# Mutating an antibody Fv against the thioesterase PaaI

The target is hydroxyphenylacetyl-CoA thioesterase PaaI from the Terrabacteria group.

Target sequence: MFAADAASNALGIELLHLDEGTARLSMTITARMVNGHGIGHGGYVFLLADSAFSCACNREGSVTVAAQAEIDFIAPVHVGDELVADAVERASFGRSGIYDITVRRGDQVVAEFRGRSRTLR

Starting antibody: VH: QVQLVQSGAEVKKPGASVKVSCKAFGYTFTRRTIHWVRQAPGQGLEWVGWILPSFGITNYAQKFQGRVTMTRDTSISTAYMELSRLRSDDTAVYYCARNHDRYFALGIWGQGTMVTVSS VL: DIQMTQSPSSVSASVGDRVTIACRASESISNDLNWYQQRPGKAPQLLIYAASNLQSGVPSRFSGSGSGTDFTLTINSLQPEDFATYYCQQFYSSQATFGGGTKLEIK

Modelled complex:
Amino acid sequence: MFAADAASNALGIELLHLDEGTARLSMTITARMVNGHGIGHGGYVFLLADSAFSCACNREGSVTVAAQAEIDFIAPVHVGDELVADAVERASFGRSGIYDITVRRGDQVVAEFRGRSRTLR
Amino acid sequence: QVQLVQSGAEVKKPGASVKVSCKAFGYTFTRRTIHWVRQAPGQGLEWVGWILPSFGITNYAQKFQGRVTMTRDTSISTAYMELSRLRSDDTAVYYCARNHDRYFALGIWGQGTMVTVSS
Amino acid sequence: DIQMTQSPSSVSASVGDRVTIACRASESISNDLNWYQQRPGKAPQLLIYAASNLQSGVPSRFSGSGSGTDFTLTINSLQPEDFATYYCQQFYSSQATFGGGTKLEIK
């Protein structure tokens, strides 16, 4: 599943740990990811968080899709920053799940992401 | 009762392989990653790797890359660790352990399997 | 790999003492540090996860603190059953590592 994600692989997003309902991924900010001020575009931070969300919410034998996602950008990121995204399931109700993803540079939170999943049958 | 029950002790010669099993009880086997950790006599703990049973995805410690294979059989809720080209310094107790429900930590441990490699 | 250094390697203490065990990571691991207790002849057991959270069933005399690179495990009012070896462990990177262990002996 993750190994076949061309967008994640092209950006160097790496799967560090995986469990059902939780995931940890990393990505290093490269020169191609920043604006003219050296600040990483939020879209790359979003994609890292979304990839962690996808890893945490997928289950073998079911089809799970994103129904909603939102992100708060808390701190800027710069070239050479190693970002780590931690996804955790917060709630499961019916066919829906709520997941929180925290993106960090070292000890510093740079983004908070919440996704809502929907399991199709 | 969440429980991991491992296969019995093994005695092997150098150059052989060993396959240790870890059977899970009391939870949905496919939902939690199984880790393997070893401890040589009188020594500390050493992480070997993990497998997520649902997809069969693995991650191995660099030291064991190329010598360890982790597999599972979901029909019998059992994980396996196979270590090849055994040496005397592979003599250790091998533990399986399951992830904690809410964090990457080893919350449930098997009883351990002694593997002795002697010439 | 992230190296985990525990100190001291052994400590002798009396029942009722306060004992502190240190663990240092070679680079920041945020709060992603776990503590395990291993009694002689037994499998390890999780004590503390994410630096400071007690695992279910662990007595409140155990506490953990720290973030970044420096972490401590504290046992308040040491009991006879706390005679064991204690390991820290990081799971921040894809290559989990344990500290070398701290053996707690009763005087």

All structures and binding outcomes here come from computation, not from experiment. Numbering is sequential along each chain. Antibody residues are labelled heavy or light, and all others belong to the target.

## The site

The antibody sits over a target strand running from Leu15 to Asp19, and over the loop residue Glu20 beyond it. Heavy Arg31 and heavy Arg32 form salt bridges with Glu20 and Asp19 respectively, while heavy Thr33 hydrogen-bonds to Asp19 and the Leu18 backbone. Aromatic side chains from both antibody chains surround His17, and light Asp32 pairs with Arg24.

Each mutant is built on the baseline, the best design so far, and compared with it.

## Light Ser94His

Under light Ser94His, the interface is predicted to become weaker. The CDR-L3 serine rests against Leu16, where a histidine ring may be too bulky. The mutant cannot be placed reliably on the target, so its contacts are unknown. Serine stays.

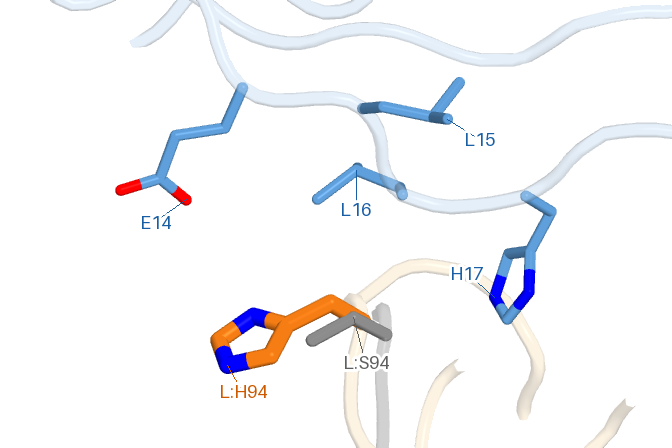
Light Ser94His near target Leu16 and His17, with the old side chain gray, the new one orange and target residues blue. In every panel, a dashed line is a polar contact in that particular model; the text follows the consensus of the predictions, so the two can differ.

## Heavy Arg31Ser + light Phe91Tyr

Relative to the baseline, heavy Arg31Ser + light Phe91Tyr is likely detrimental to binding. In CDR-H1, heavy Arg31 lies against Glu20 and forms a salt bridge that serine cannot make. In CDR-L3, light Phe91 touches His17, and its backbone hydrogen-bonds to His17 and Arg24. Losing the charge pair is a plausible cost, but with paired mutations and no dependable structure, the cause stays open. Neither is kept.

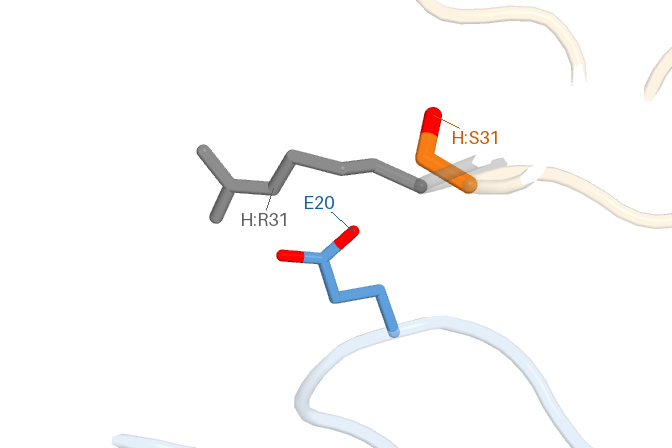
Heavy Arg31Ser beside target Glu20.

## Heavy Asn99His

The heavy Asn99His mutant is predicted to bind worse. This CDR-H3 asparagine sits against Asp19 and hydrogen-bonds to it. Histidine can also donate a hydrogen bond, but its larger ring may not reproduce the amide's geometry. The mutant's placement is too uncertain to tell, and the baseline stands.

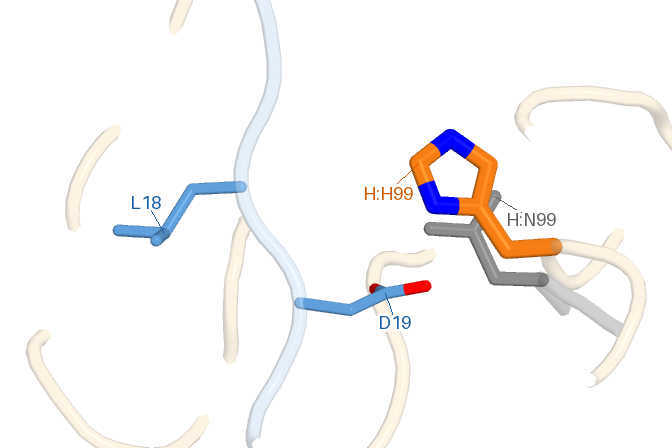
Heavy Asn99His with target Leu18 and Asp19.

## Heavy Asn59Trp

Heavy Asn59Trp appears detrimental to modelled binding. The CDR-H2 asparagine only grazes Leu16, and tryptophan could in principle cover more of that hydrophobic side chain. No trustworthy structure emerges, however, so a lack of room is only a guess. Asparagine is retained.

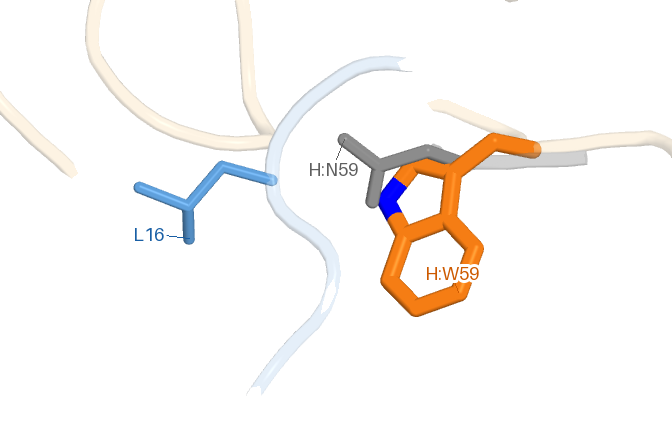
Heavy Asn59Trp near target Leu16.

## Heavy Ser54Lys

If heavy Ser54Lys is made, binding is expected to be poorer. This CDR-H2 serine touches Glu60 in a target loop. Lysine offers a complementary charge, but the mutant has no reliable model to show a salt bridge forming. It is set aside.

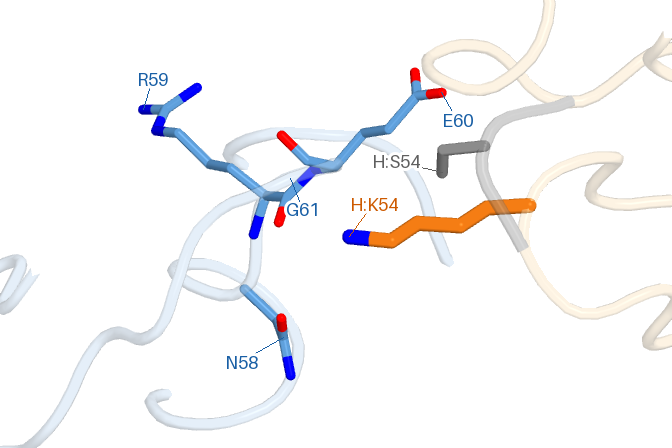
Heavy Ser54Lys by the target loop from Asn58 to Gly61.

## Heavy Ser54Arg

With heavy Ser54Arg, the computed interface becomes weaker. Arginine is another positive partner for Glu60, and again the complex is too uncertain to read. Together, the two mutants suggest that a long, flexible cation costs more here than an exposed charge pair repays. Serine remains.

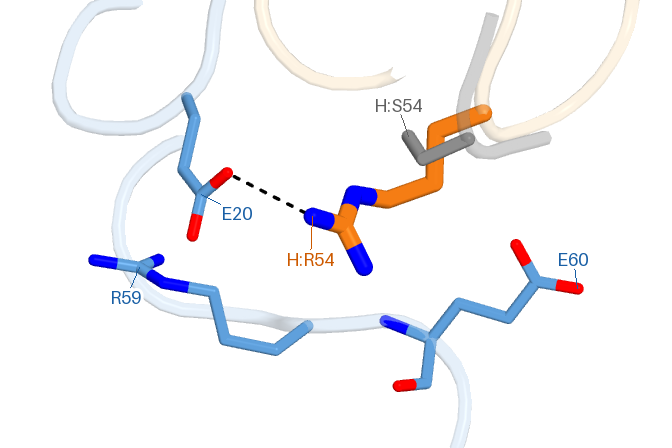
Heavy Ser54Arg with target Glu20, Arg59 and Glu60.

## Light Tyr92Leu

Light Tyr92Leu is predicted to benefit binding relative to the baseline. The CDR-L3 tyrosine engages Arg24 through a backbone hydrogen bond. Leucine gives up that bond but packs against Arg24 and Val84, so a compact aliphatic side chain may fit this surface better than a ring.

Other contacts appear too. Arg104 gains a hydrogen bond with light Ser30 and a salt bridge with light Asp32, and heavy Ile57 meets Met1. Some of the benefit may therefore come from the antibody settling differently. This mutant becomes the baseline.

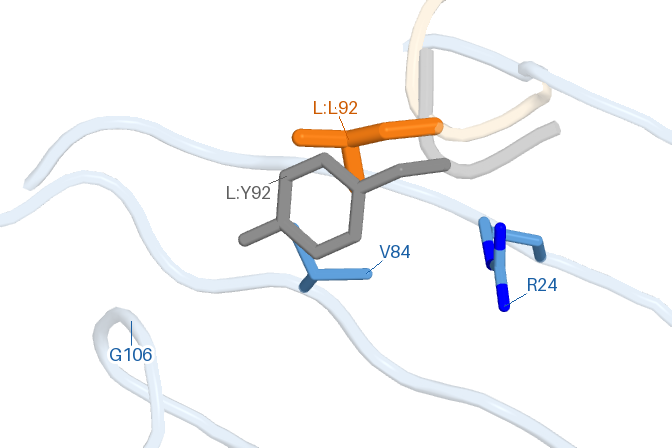
Light Tyr92Leu with target Arg24, Val84 and Gly106.

## Light Ser93Tyr

The light Ser93Tyr mutant is computed to bind better. This CDR-L3 position keeps its backbone hydrogen bond to His17, and the ring now reaches Glu82. Light Leu92 recovers the backbone bond to Arg24 but leaves Val84, while light Ser94 parts from Leu16 and heavy Ile57 from Met1. With so much exchanged, the gain need not come from the ring's own contact. The mutation is carried forward.

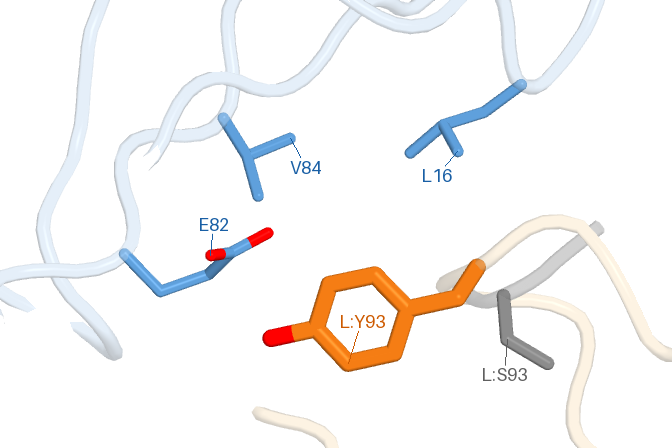
Light Ser93Tyr with target Leu16, Glu82 and Val84.

## Heavy Arg32Tyr + heavy Phe104Arg

Heavy Arg32Tyr + heavy Phe104Arg appears severely detrimental to predicted binding. In this baseline, heavy Arg32 of CDR-H1 only brushes Asp19 and Glu20, whereas heavy Phe104 of CDR-H3 nestles against His17, Thr22, Ala23 and Arg24. Replacing that ring with a positive charge beside Arg24 seems the likelier problem, though the mutations are not separated and the mutant's structure is uncertain. Both are discarded.

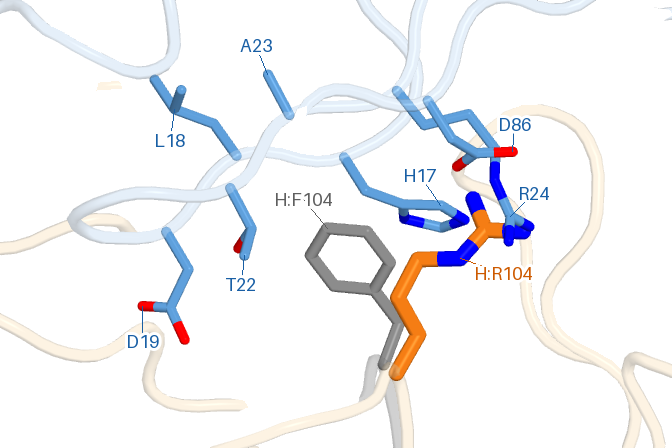
Heavy Phe104Arg, laid onto the baseline's pose, with target His17, Thr22, Ala23 and Arg24.

## Heavy Asn99Leu

If heavy Asn99Leu is made, binding is expected to be poorer. Leucine is close to asparagine in size and still contacts Asp19, but the hydrogen bond is gone. A nonpolar group against a carboxylate is probably unfavorable. Taken with the histidine mutant, this suggests that both shape and polarity matter. Asparagine stays.

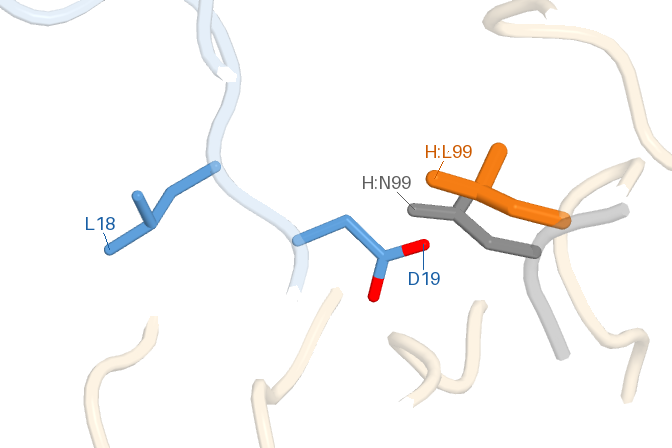
Heavy Asn99Leu with target Leu18 and Asp19.

## Heavy Leu52Ile

Under heavy Leu52Ile, the interface is predicted to become stronger. Both isomers touch Leu18 from CDR-H2. With isoleucine, heavy Phe55 also reaches Leu18, and heavy Arg32 settles against Asp19. Moving the branch nearer the backbone may let these neighbors close in. This is the new baseline.

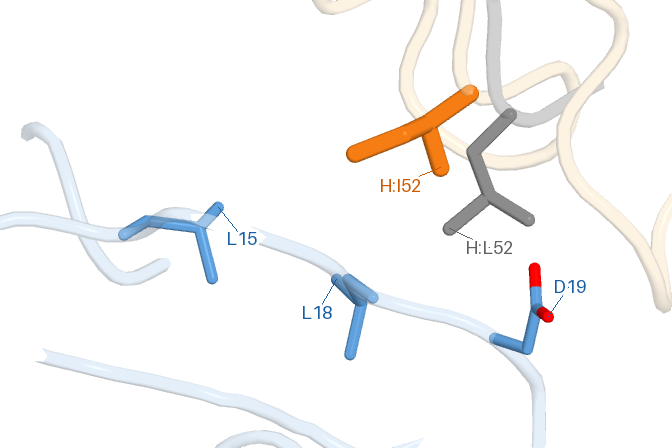
Heavy Leu52Ile with target Leu15, Leu18 and Asp19.

## Light Tyr93Ser

Light Tyr93Ser is predicted to be neutral for binding relative to the baseline. The reversion keeps the backbone bond to His17 but loses the Glu82 contact and the bond from light Leu92 to Arg24. In return, light Leu92 regains Val84 and light Ser94 regains Leu16. These trades seem to balance here, so tyrosine's earlier advantage may depend on context. The baseline keeps tyrosine.

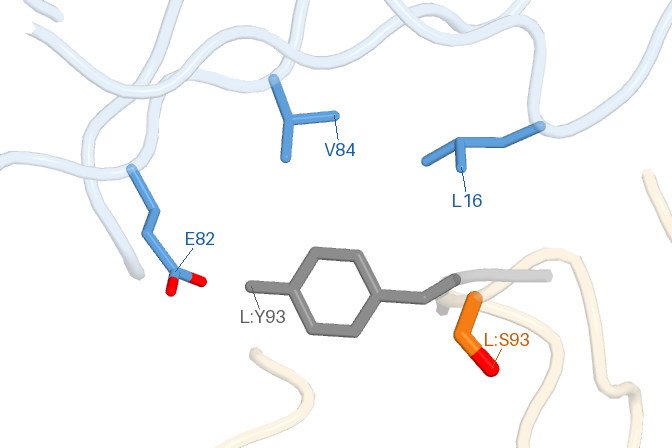
Light Tyr93Ser with target Leu16, Glu82 and Val84.

## Heavy Ile52Trp + light Tyr93Leu

The heavy Ile52Trp + light Tyr93Leu mutant is modelled to bind worse. Tryptophan spreads across Leu18, Asp19 and Glu20, and heavy Trp50 gains a hydrogen bond to the Leu16 backbone. However, heavy Phe55 loses Leu18 and heavy Arg32 loses Asp19. Light Leu93 touches Leu16 and Glu82 but lacks the backbone bond to His17. Either crowding by tryptophan or that missing bond could outweigh the new contacts. The baseline is unchanged.

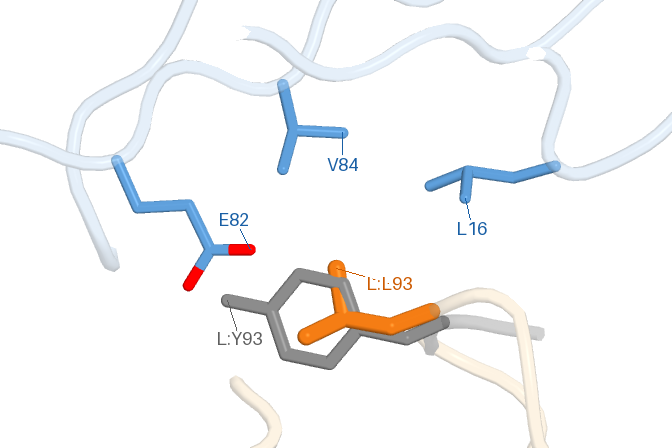
Light Tyr93Leu with target Leu16, Glu82 and Val84.

## Heavy Phe104Tyr + light Phe91Tyr

Heavy Phe104Tyr + light Phe91Tyr appears beneficial to computed binding. Heavy Tyr104 still lies against His17 and Arg24, and now hydrogen-bonds to Thr22 and the Ala23 backbone. Light Tyr91 keeps its backbone bonds to His17 and Arg24, though it no longer packs against His17. Nearby, light Ser94 returns to Leu16 and hydrogen-bonds to its backbone.

The hydroxyl of heavy Tyr104 is an attractive explanation, since it finds polar partners while the ring stays in contact, but neither mutation is tested alone. Both enter the baseline.

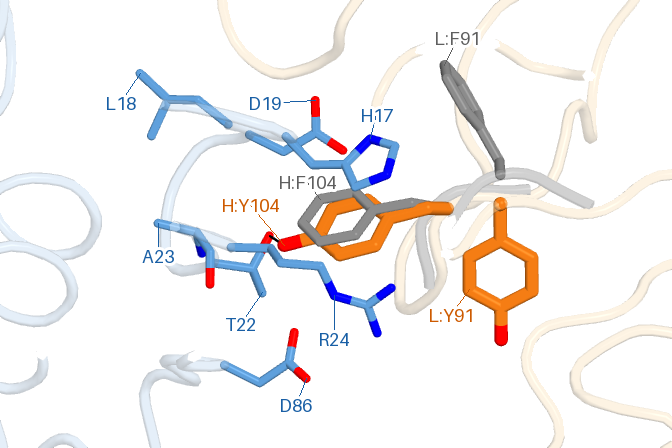
Heavy Phe104Tyr + light Phe91Tyr with target His17, Thr22, Ala23 and Arg24.

## Heavy Arg31Ile + light Ser94Pro

If heavy Arg31Ile + light Ser94Pro is made, binding is expected to be far poorer. Isoleucine preserves the packing and backbone hydrogen bond with Glu20, but not the salt bridge. Proline, which has neither a hydroxyl nor a backbone NH, loses the bond to Leu16 and scarcely reaches it. Light Tyr91 gains packing against His17, apparently too little to compensate. Either loss, or both, may explain the drop. Neither mutation is kept.

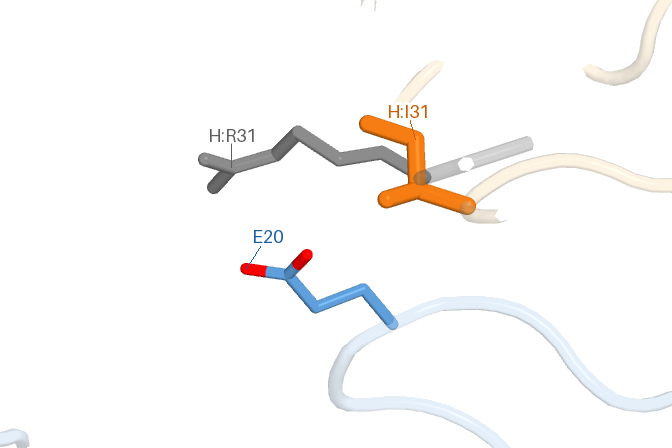
Heavy Arg31Ile beside target Glu20.

## The resulting design

The best design carries heavy Leu52Ile + heavy Phe104Tyr + light Phe91Tyr + light Tyr92Leu + light Ser93Tyr. It is predicted to bind far better than the start, and its interface is modelled with confidence.

Final antibody: VH: QVQLVQSGAEVKKPGASVKVSCKAFGYTFTRRTIHWVRQAPGQGLEWVGWIIPSFGITNYAQKFQGRVTMTRDTSISTAYMELSRLRSDDTAVYYCARNHDRYYALGIWGQGTMVTVSS VL: DIQMTQSPSSVSASVGDRVTIACRASESISNDLNWYQQRPGKAPQLLIYAASNLQSGVPSRFSGSGSGTDFTLTINSLQPEDFATYYCQQYLYSQATFGGGTKLEIK

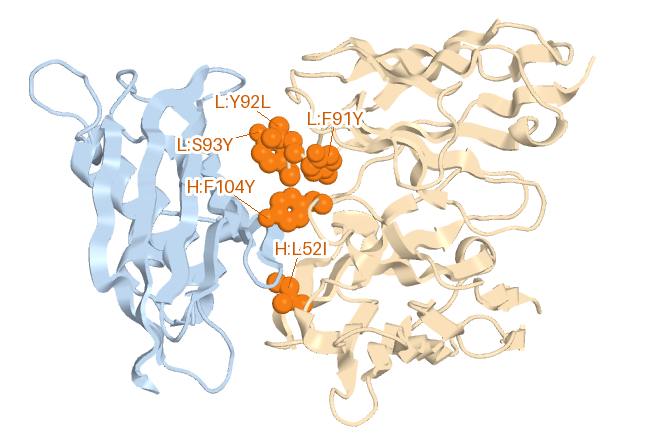
The final complex, with the target pale blue, the antibody pale orange and side chains that differ from the start as orange spheres.

## What this target wants from a binder

At the acidic Asp19 and Glu20, the predictions favor well-matched polar partners: an amide at heavy 99, supported by heavy Thr33, and probably arginine at heavy 31, although it is replaced only in double mutants. Over Leu18, they favor isoleucine at heavy 52, alongside heavy Phe55.

Around His17 and Arg24, they favor tyrosines at heavy 104 and light 91 as a pair, with leucine at light 92. The backbone of light 91 to 93 supplies hydrogen bonds here, while light Asp32 pairs with Arg24 and Arg104. Light 93 accepts tyrosine or serine, and a small serine suits light 94 beside Leu16.

The predictions disfavor long cations at heavy 54, tryptophan at heavy 59, histidine or leucine at heavy 99, and histidine at light 94. Arginine at heavy 104, tryptophan at heavy 52 and proline at light 94 are also suspect, on the evidence of double mutants alone.